# Shaping a minibinder against the repressor FabR

The target is FabR, an HTH-type transcriptional repressor, and the starting design is a helical minibinder of 78 residues.

Target sequence: MTSTNSSNSPSSNNPLNSREQKKRQTRQAFFNAVLDLCMMGQSFASISLRQVTREVGVVPTAFYRHFDDMESLGRCLVEEELGEALSTLRSGLQMGRKRSYDRQIAKSIQLFFASIDEHPRYWQFLVSERFGGSESVRNAIDAQIKLFAKIMGEDLGIQPAFQHINAEDRRLLAEAGLNLFLTWIIDWLDLTYSQAHDEEGDAKDTEHKKEQMLRQCTRQAQMLFYGAENWRSNETTLLADD

Starting binder: NQMLRYLVWLAREAIKKIKGLSKEDIKELKKLIKEFRKAKNDKKKLKELSQKLKKKVREIEKRLGSSEFLNKYFASAD

The binder lays its first helix across the target, with M3, Y6 and L7 against target M40, W9 against target P120 and Y193, and R5 paired with target D190. From helix 2, R37 reaches the target loop at A196 to D198. Helix 4 and the tail meet target N32, E55, E118 and R121. All structures and outcomes here come from computation, and none has been checked by experiment.

Each candidate is made from the best design so far, called the parent.

## 1. S50H

Binder S50, in helix 3, only grazes target M40. The edit under evaluation is S50H, and the result is predicted to bind more tightly than the parent. Histidine rests against target D36 and M40, and binder Y6 gains a hydrogen bond to D36. The ring probably fills space that serine leaves open. S50H is carried forward.

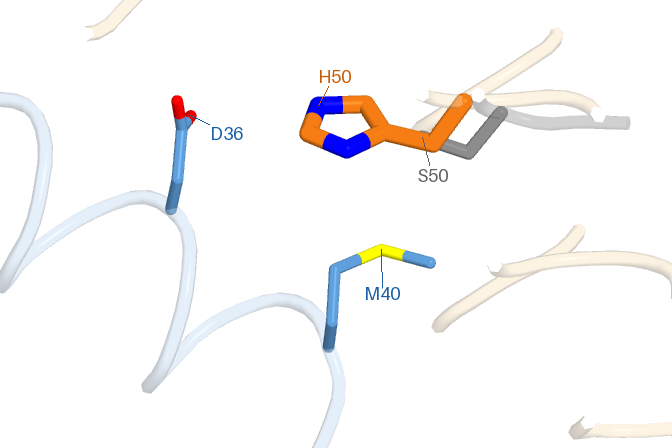
S50H beside target D36 and M40, with the old side chain gray, the new one orange and target residues blue. Each close-up shows one of several predicted models, with close polar atoms joined by dashes; the text follows the consensus of the predictions, so the two can differ.

## 2. Q2E

Binder Q2, in helix 1, hydrogen-bonds to target Q124. Versus the parent, Q2E is predicted to bind about equally well. Glutamate only brushes Q124, and binder Y6 loses its bond to target D36, so neither bond seems decisive here. The parent stays.

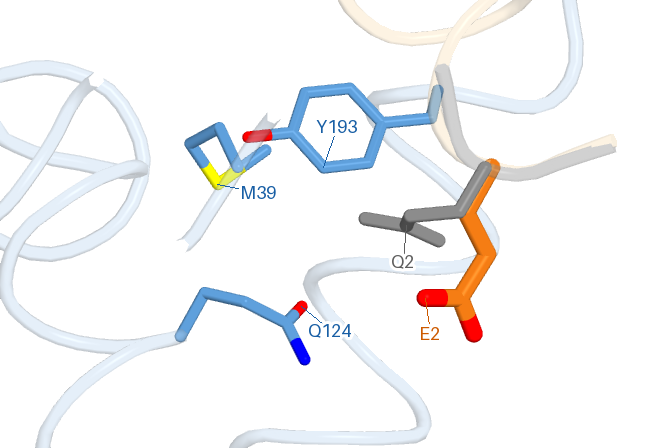
Q2E with target M39, Q124 and Y193.

## 3. N71D and D78G

Binder N71 bonds through its backbone to target N32, while the terminal D78 skims target K22 and Q25. The binder with N71D and D78G is a comparable hit to the parent in the predictions. The backbone bond survives, as it needs no particular side chain, and glycine gives up only marginal contacts. Neither edit is kept.

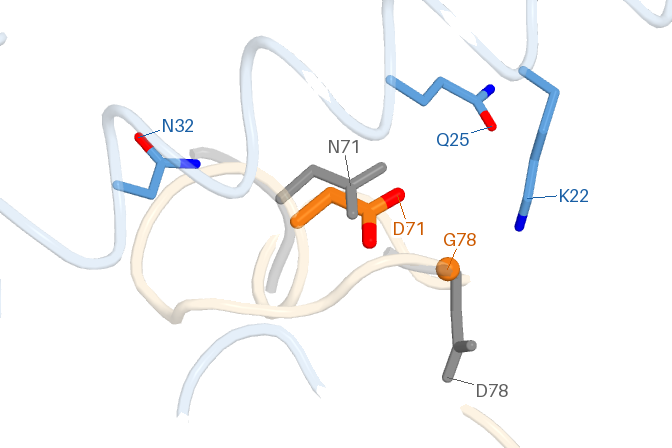
N71D and D78G with target K22, Q25 and N32.

## 4. N1V and A75E

Binder N1 has no steady partner, whereas A75, in the tail, sits against target A33 and E55. When N1V and A75E are introduced, the modelled complex is far weaker. The binder cannot be placed reliably, so there are no new contacts to read. A glutamate crowded against target E55 is a plausible cause, though the two edits are not separated.

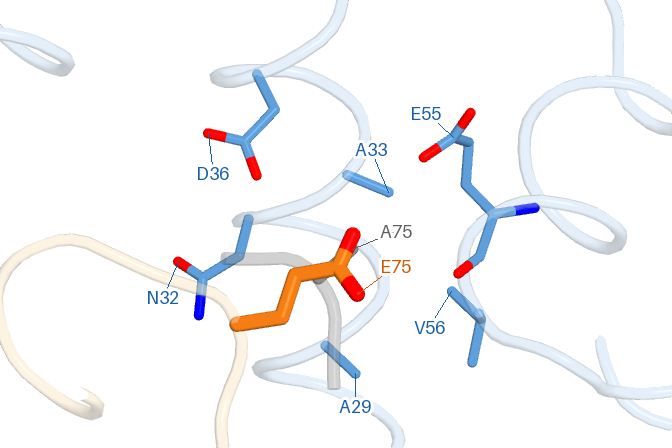
A75E with nearby target residues, including A33, D36 and E55.

## 5. R5T

Binder R5 forms a salt bridge with target D190 and lies along Y193, A196 and H197. Against the parent, R5T likely ties on predicted binding. Threonine retains only Y193, but binder Q2 gains hydrogen bonds to the backbone of target C38 and M39, which may offset the loss. Arginine stays.

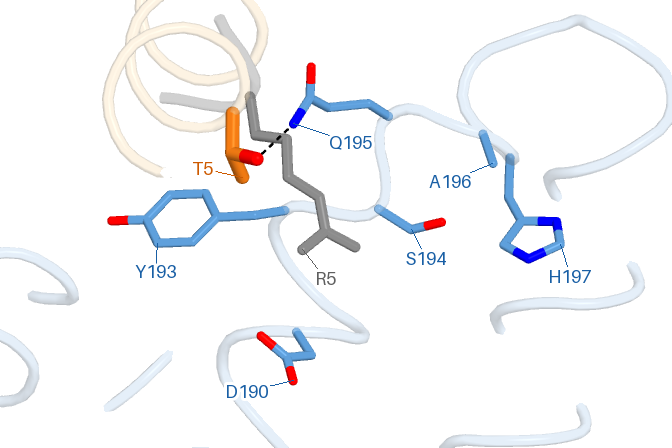
R5T with target residues including D190, Y193, A196 and H197.

## 6. K72R

Binder K72, in helix 4, pairs with target E118 and bonds through its backbone to target R121. For binding to the target, K72R is computed to be neutral. Arginine preserves the charge and both interactions, which probably explains the tie. The edit is not kept.

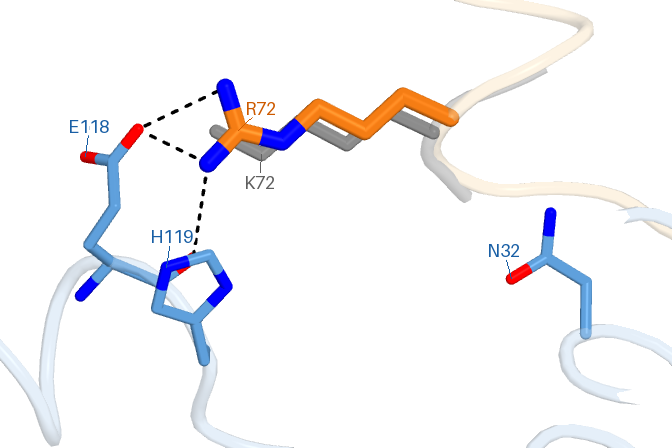
K72R with target N32, E118 and H119.

## 7. Q2L

The parent's Q2 still hydrogen-bonds to target Q124. This time the edit is Q2L, and the result is predicted to bind about as tightly as the parent. Leucine nestles against target M39, Q124 and Y193, apparently trading a polar bond for nonpolar contact of similar worth. Glutamine stays.

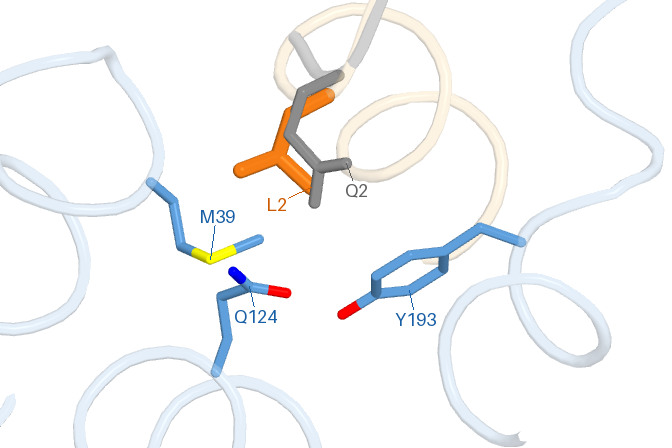
Q2L with target M39, Q124 and Y193.

## 8. R5M and V8I

In helix 1, binder R5 pairs with target D190, and V8, a turn along, just reaches target A196. Versus the parent, R5M with V8I is expected to bind about as well. Methionine keeps contact with target Y193, and isoleucine meets target H197. Again the salt bridge looks dispensable in this pose. Neither edit is adopted.

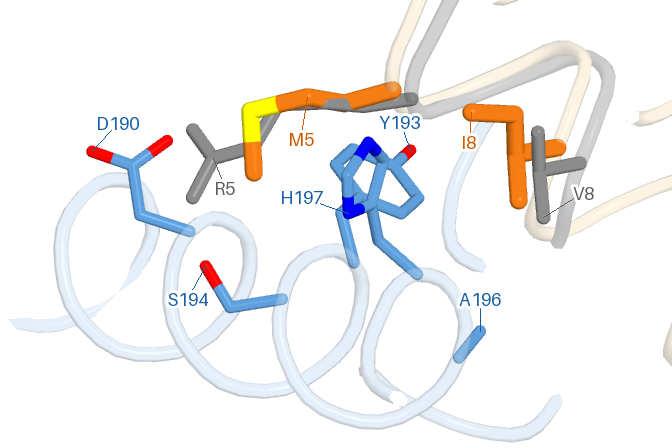
R5M and V8I with target residues including D190, Y193 and H197.

## 9. R5K and K72M

Binder R5 and K72 form salt bridges with target D190 and E118, respectively. The binder with R5K and K72M is, by prediction, comparable to the parent. Both bridges disappear, as does the one from binder K17 to E118. A new bridge from binder K54 to target E55 may compensate, or the lost pairs may contribute little. The parent is unchanged.

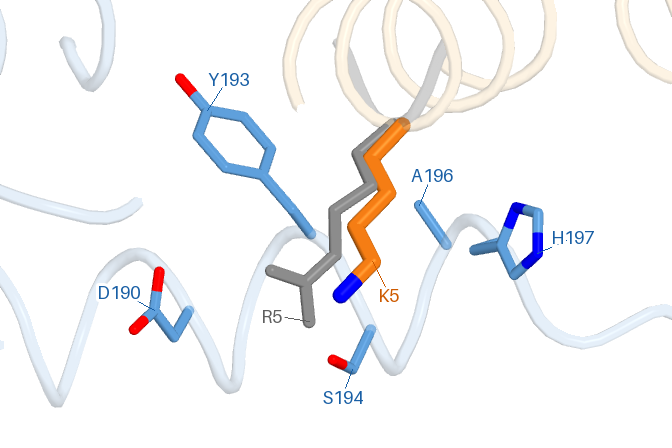
R5K with target residues including D190, Y193 and H197.

## 10. R12M and F74Y

Binder R12, in helix 1, lightly touches target Q195, A196 and D198, and F74, in the tail, bonds through its backbone to target N32. When R12M and F74Y are introduced, the predicted complex is far tighter.

Methionine settles against target Y193, and tyrosine keeps the backbone bond. The pose shifts, so that binder Q2 bonds to the backbone of target C38 and M39 while binder K72 leaves target E118 and R121. Nonpolar contact with Y193 may seat helix 1 better, but this candidate alone cannot divide the credit. Both edits are carried forward.

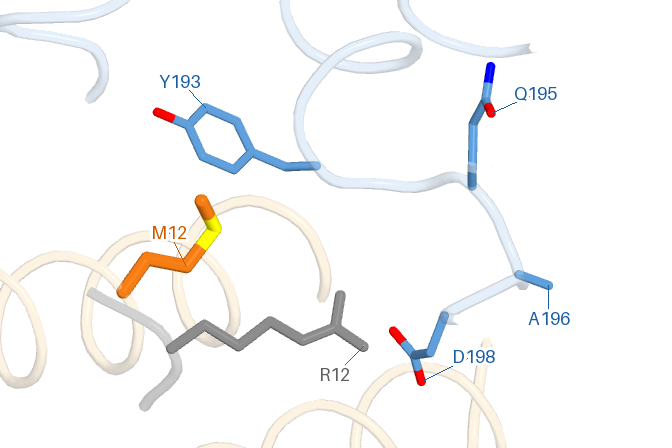
R12M with target Y193, Q195, A196 and D198.

## 11. A75T

In the new parent, binder A75 tucks against target A33, E55 and V56. Against this parent, A75T likely loses on predicted binding. Threonine hydrogen-bonds to the E55 backbone and still meets V56, but it leaves A33, and binder K72 loses its backbone bond to target N32. A branched side chain may be too bulky for the tail to lie close.

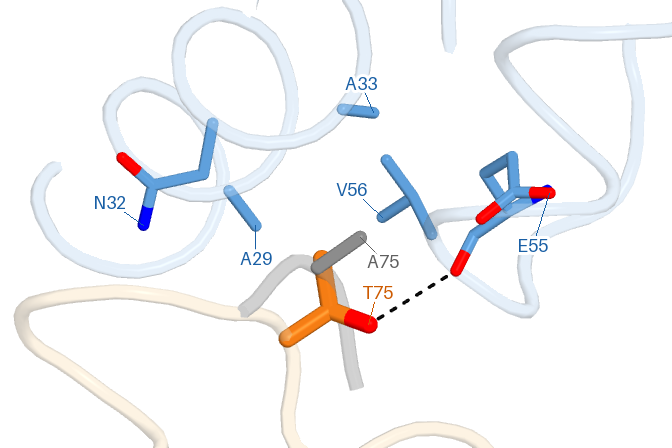
A75T with target A29, N32, A33, E55 and V56.

## 12. L4Y and R5K

Binder L4 rests on target S194. Binder R5 is now well enclosed, bonding to target Q124 and D190 and lying against I186, L189 and Y193. For predicted binding, L4Y with R5K is strongly detrimental.

The pose shifts, tyrosine only grazes target H197, and lysine touches just Y193 and H197. Binder Q2 also loses its bonds to the target backbone. R5K is tolerated in candidate 9, so either arginine matters more in the newer pose or the bulky tyrosine displaces the helix, or both.

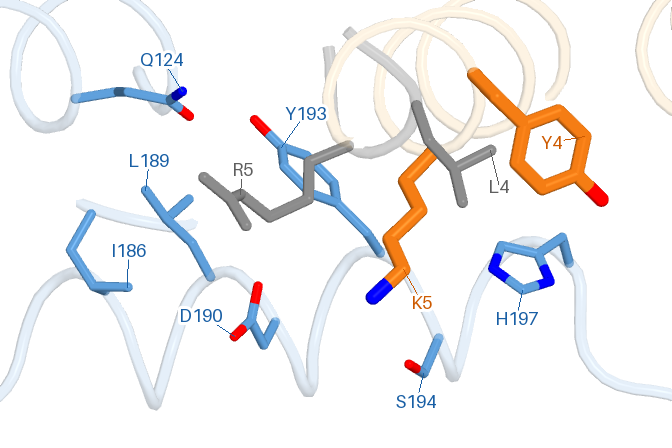
L4Y and R5K with target residues including Q124, D190, Y193 and S194.

## 13. Y74F

Binder Y74 contacts target N32 through its backbone. Here the edit is the reversal Y74F, and the result is predicted to bind more loosely than the parent. The backbone bond remains, while binder Q2 loses some contact with target M39. The hydroxyl therefore seems to contribute to the gain in candidate 10, although the contacts do not show how.

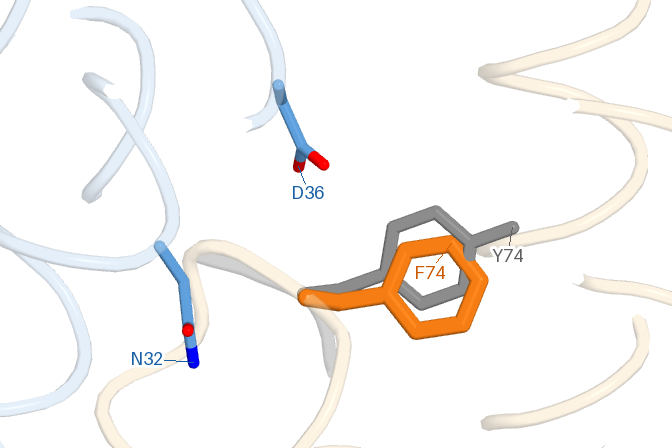
Y74F with target N32 and D36.

## 14. R37D

Binder R37 hydrogen-bonds to the backbone of target Q195 and H197 and leans on A196. Versus the parent, R37D is predicted to bind far worse. The binder takes a different pose, with the aspartate near the likewise negative target D198. A short acid cannot donate arginine's hydrogen bonds, and repulsion probably adds to the cost.

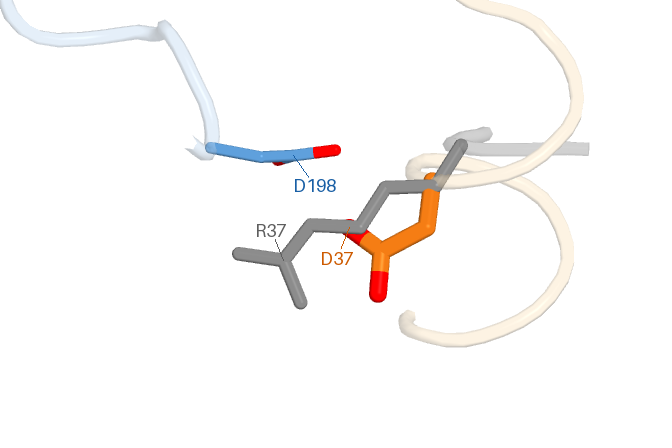
R37D near target D198, with the old binder laid onto the new pose.

## 15. H50F

Binder H50 hydrogen-bonds to target D36 and touches M40. The binder with H50F is a far weaker hit than the parent in the predictions. Phenylalanine contacts both residues, but the binder sits differently. Taken with the original serine, this suggests that the site needs both the reach to meet M40 and a polar group beside D36.

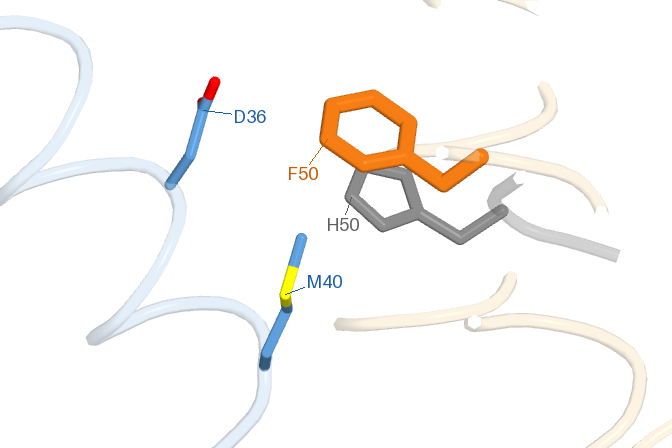
H50F with target D36 and M40.

## 16. R37E and K72D

Binder R37 holds the target loop at Q195 to H197, and the K72 backbone bonds to target N32. When R37E and K72D are introduced, the computed complex is far weaker. In a shifted pose, glutamate scarcely reaches H197, the D72 backbone switches to target R121, and binder R5 loses its bond to target Q124. Losing R37 could suffice, given candidate 14, but K72D may contribute.

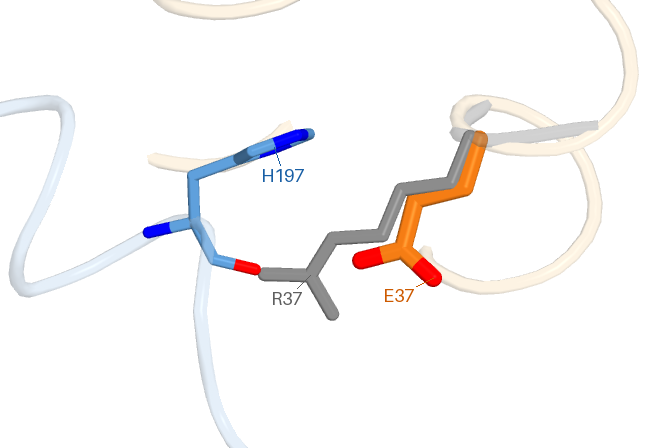
R37E near target H197, with the old binder laid onto the new pose.

## 17. Y73L

Binder Y73, in helix 4, bonds through its backbone to target R121. Against the parent, Y73L likely loses on modelled binding. That bond goes, leucine only brushes target D36, and the pose shifts, costing binder Q2 its bonds to target M39 and Q124. The aromatic ring may help hold the backbone in position.

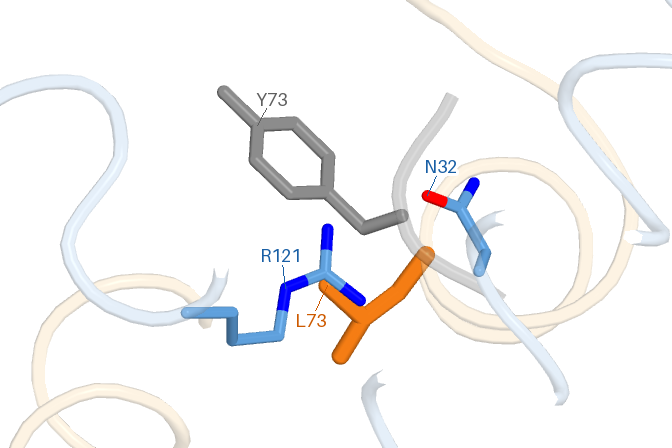
Y73L with target N32 and R121.

## 18. K72Y

The parent's K72 meets target N32 through a backbone hydrogen bond. For binding to the target, K72Y is predicted to be detrimental. Tyrosine keeps that bond and adds contact with target Q28, but binder Y74 loses its bond to N32 and binder A75 parts from target E55. The new contact seems to come at the expense of the tail's fit.

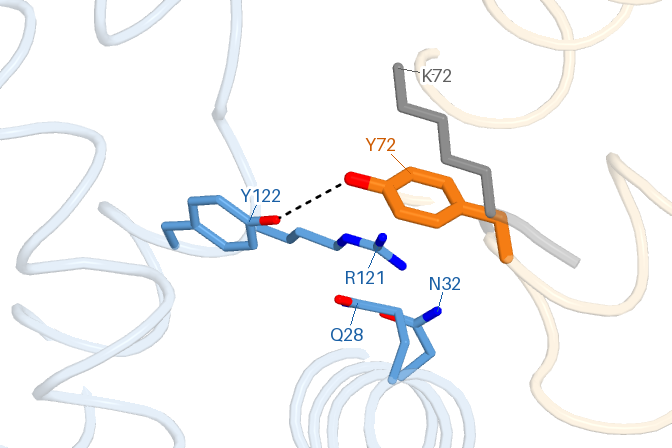
K72Y with target Q28, N32, R121 and Y122.

## The resulting design and what the target wants

The best design is candidate 10, which carries R12M, S50H and F74Y. It is predicted to bind far better than the start, and its interface is modelled with confidence.

Final binder: NQMLRYLVWLAMEAIKKIKGLSKEDIKELKKLIKEFRKAKNDKKKLKELHQKLKKKVREIEKRLGSSEFLNKYYASAD

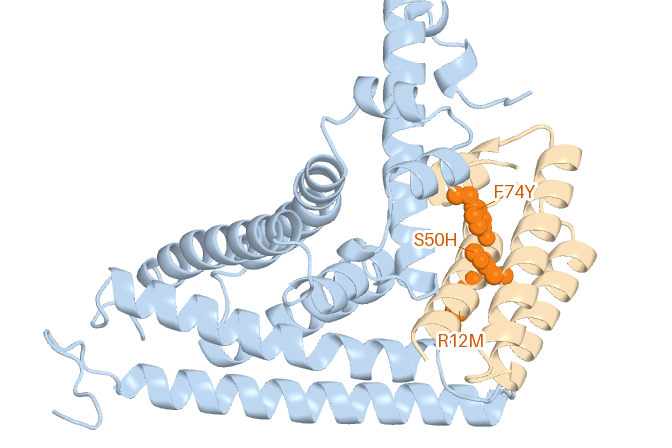
The final complex, with the target pale blue, the binder pale orange and the side chains changed by R12M, S50H and F74Y as orange spheres.

The predictions favor a first helix that covers target Y193 with nonpolar side chains, here V8, W9 and M12, although M12 is never tested alone. Binder M3 and Y6 cover target M40, while Q2 and R5 add hydrogen bonds around target Q124. Positions 2 and 5 tolerate edits in the earlier pose, but both are more engaged in the final one and may be less forgiving there.

Elsewhere on the binder, the predictions favor arginine at 37 to hold the target's loop backbone, and histidine at 50 as a polar ring beside target D36 and M40. Binder residues 71 to 74 bond to target N32 and R121 through their backbone, yet their side chains still matter: tyrosine is preferred to leucine at 73 and to phenylalanine at 74. Position 75 does best with a small alanine.

The changes to avoid, by the same predictions, are an acid at binder position 37 near target D198, phenylalanine at 50, tyrosine at 72, larger side chains at 75, and L4Y combined with R5K.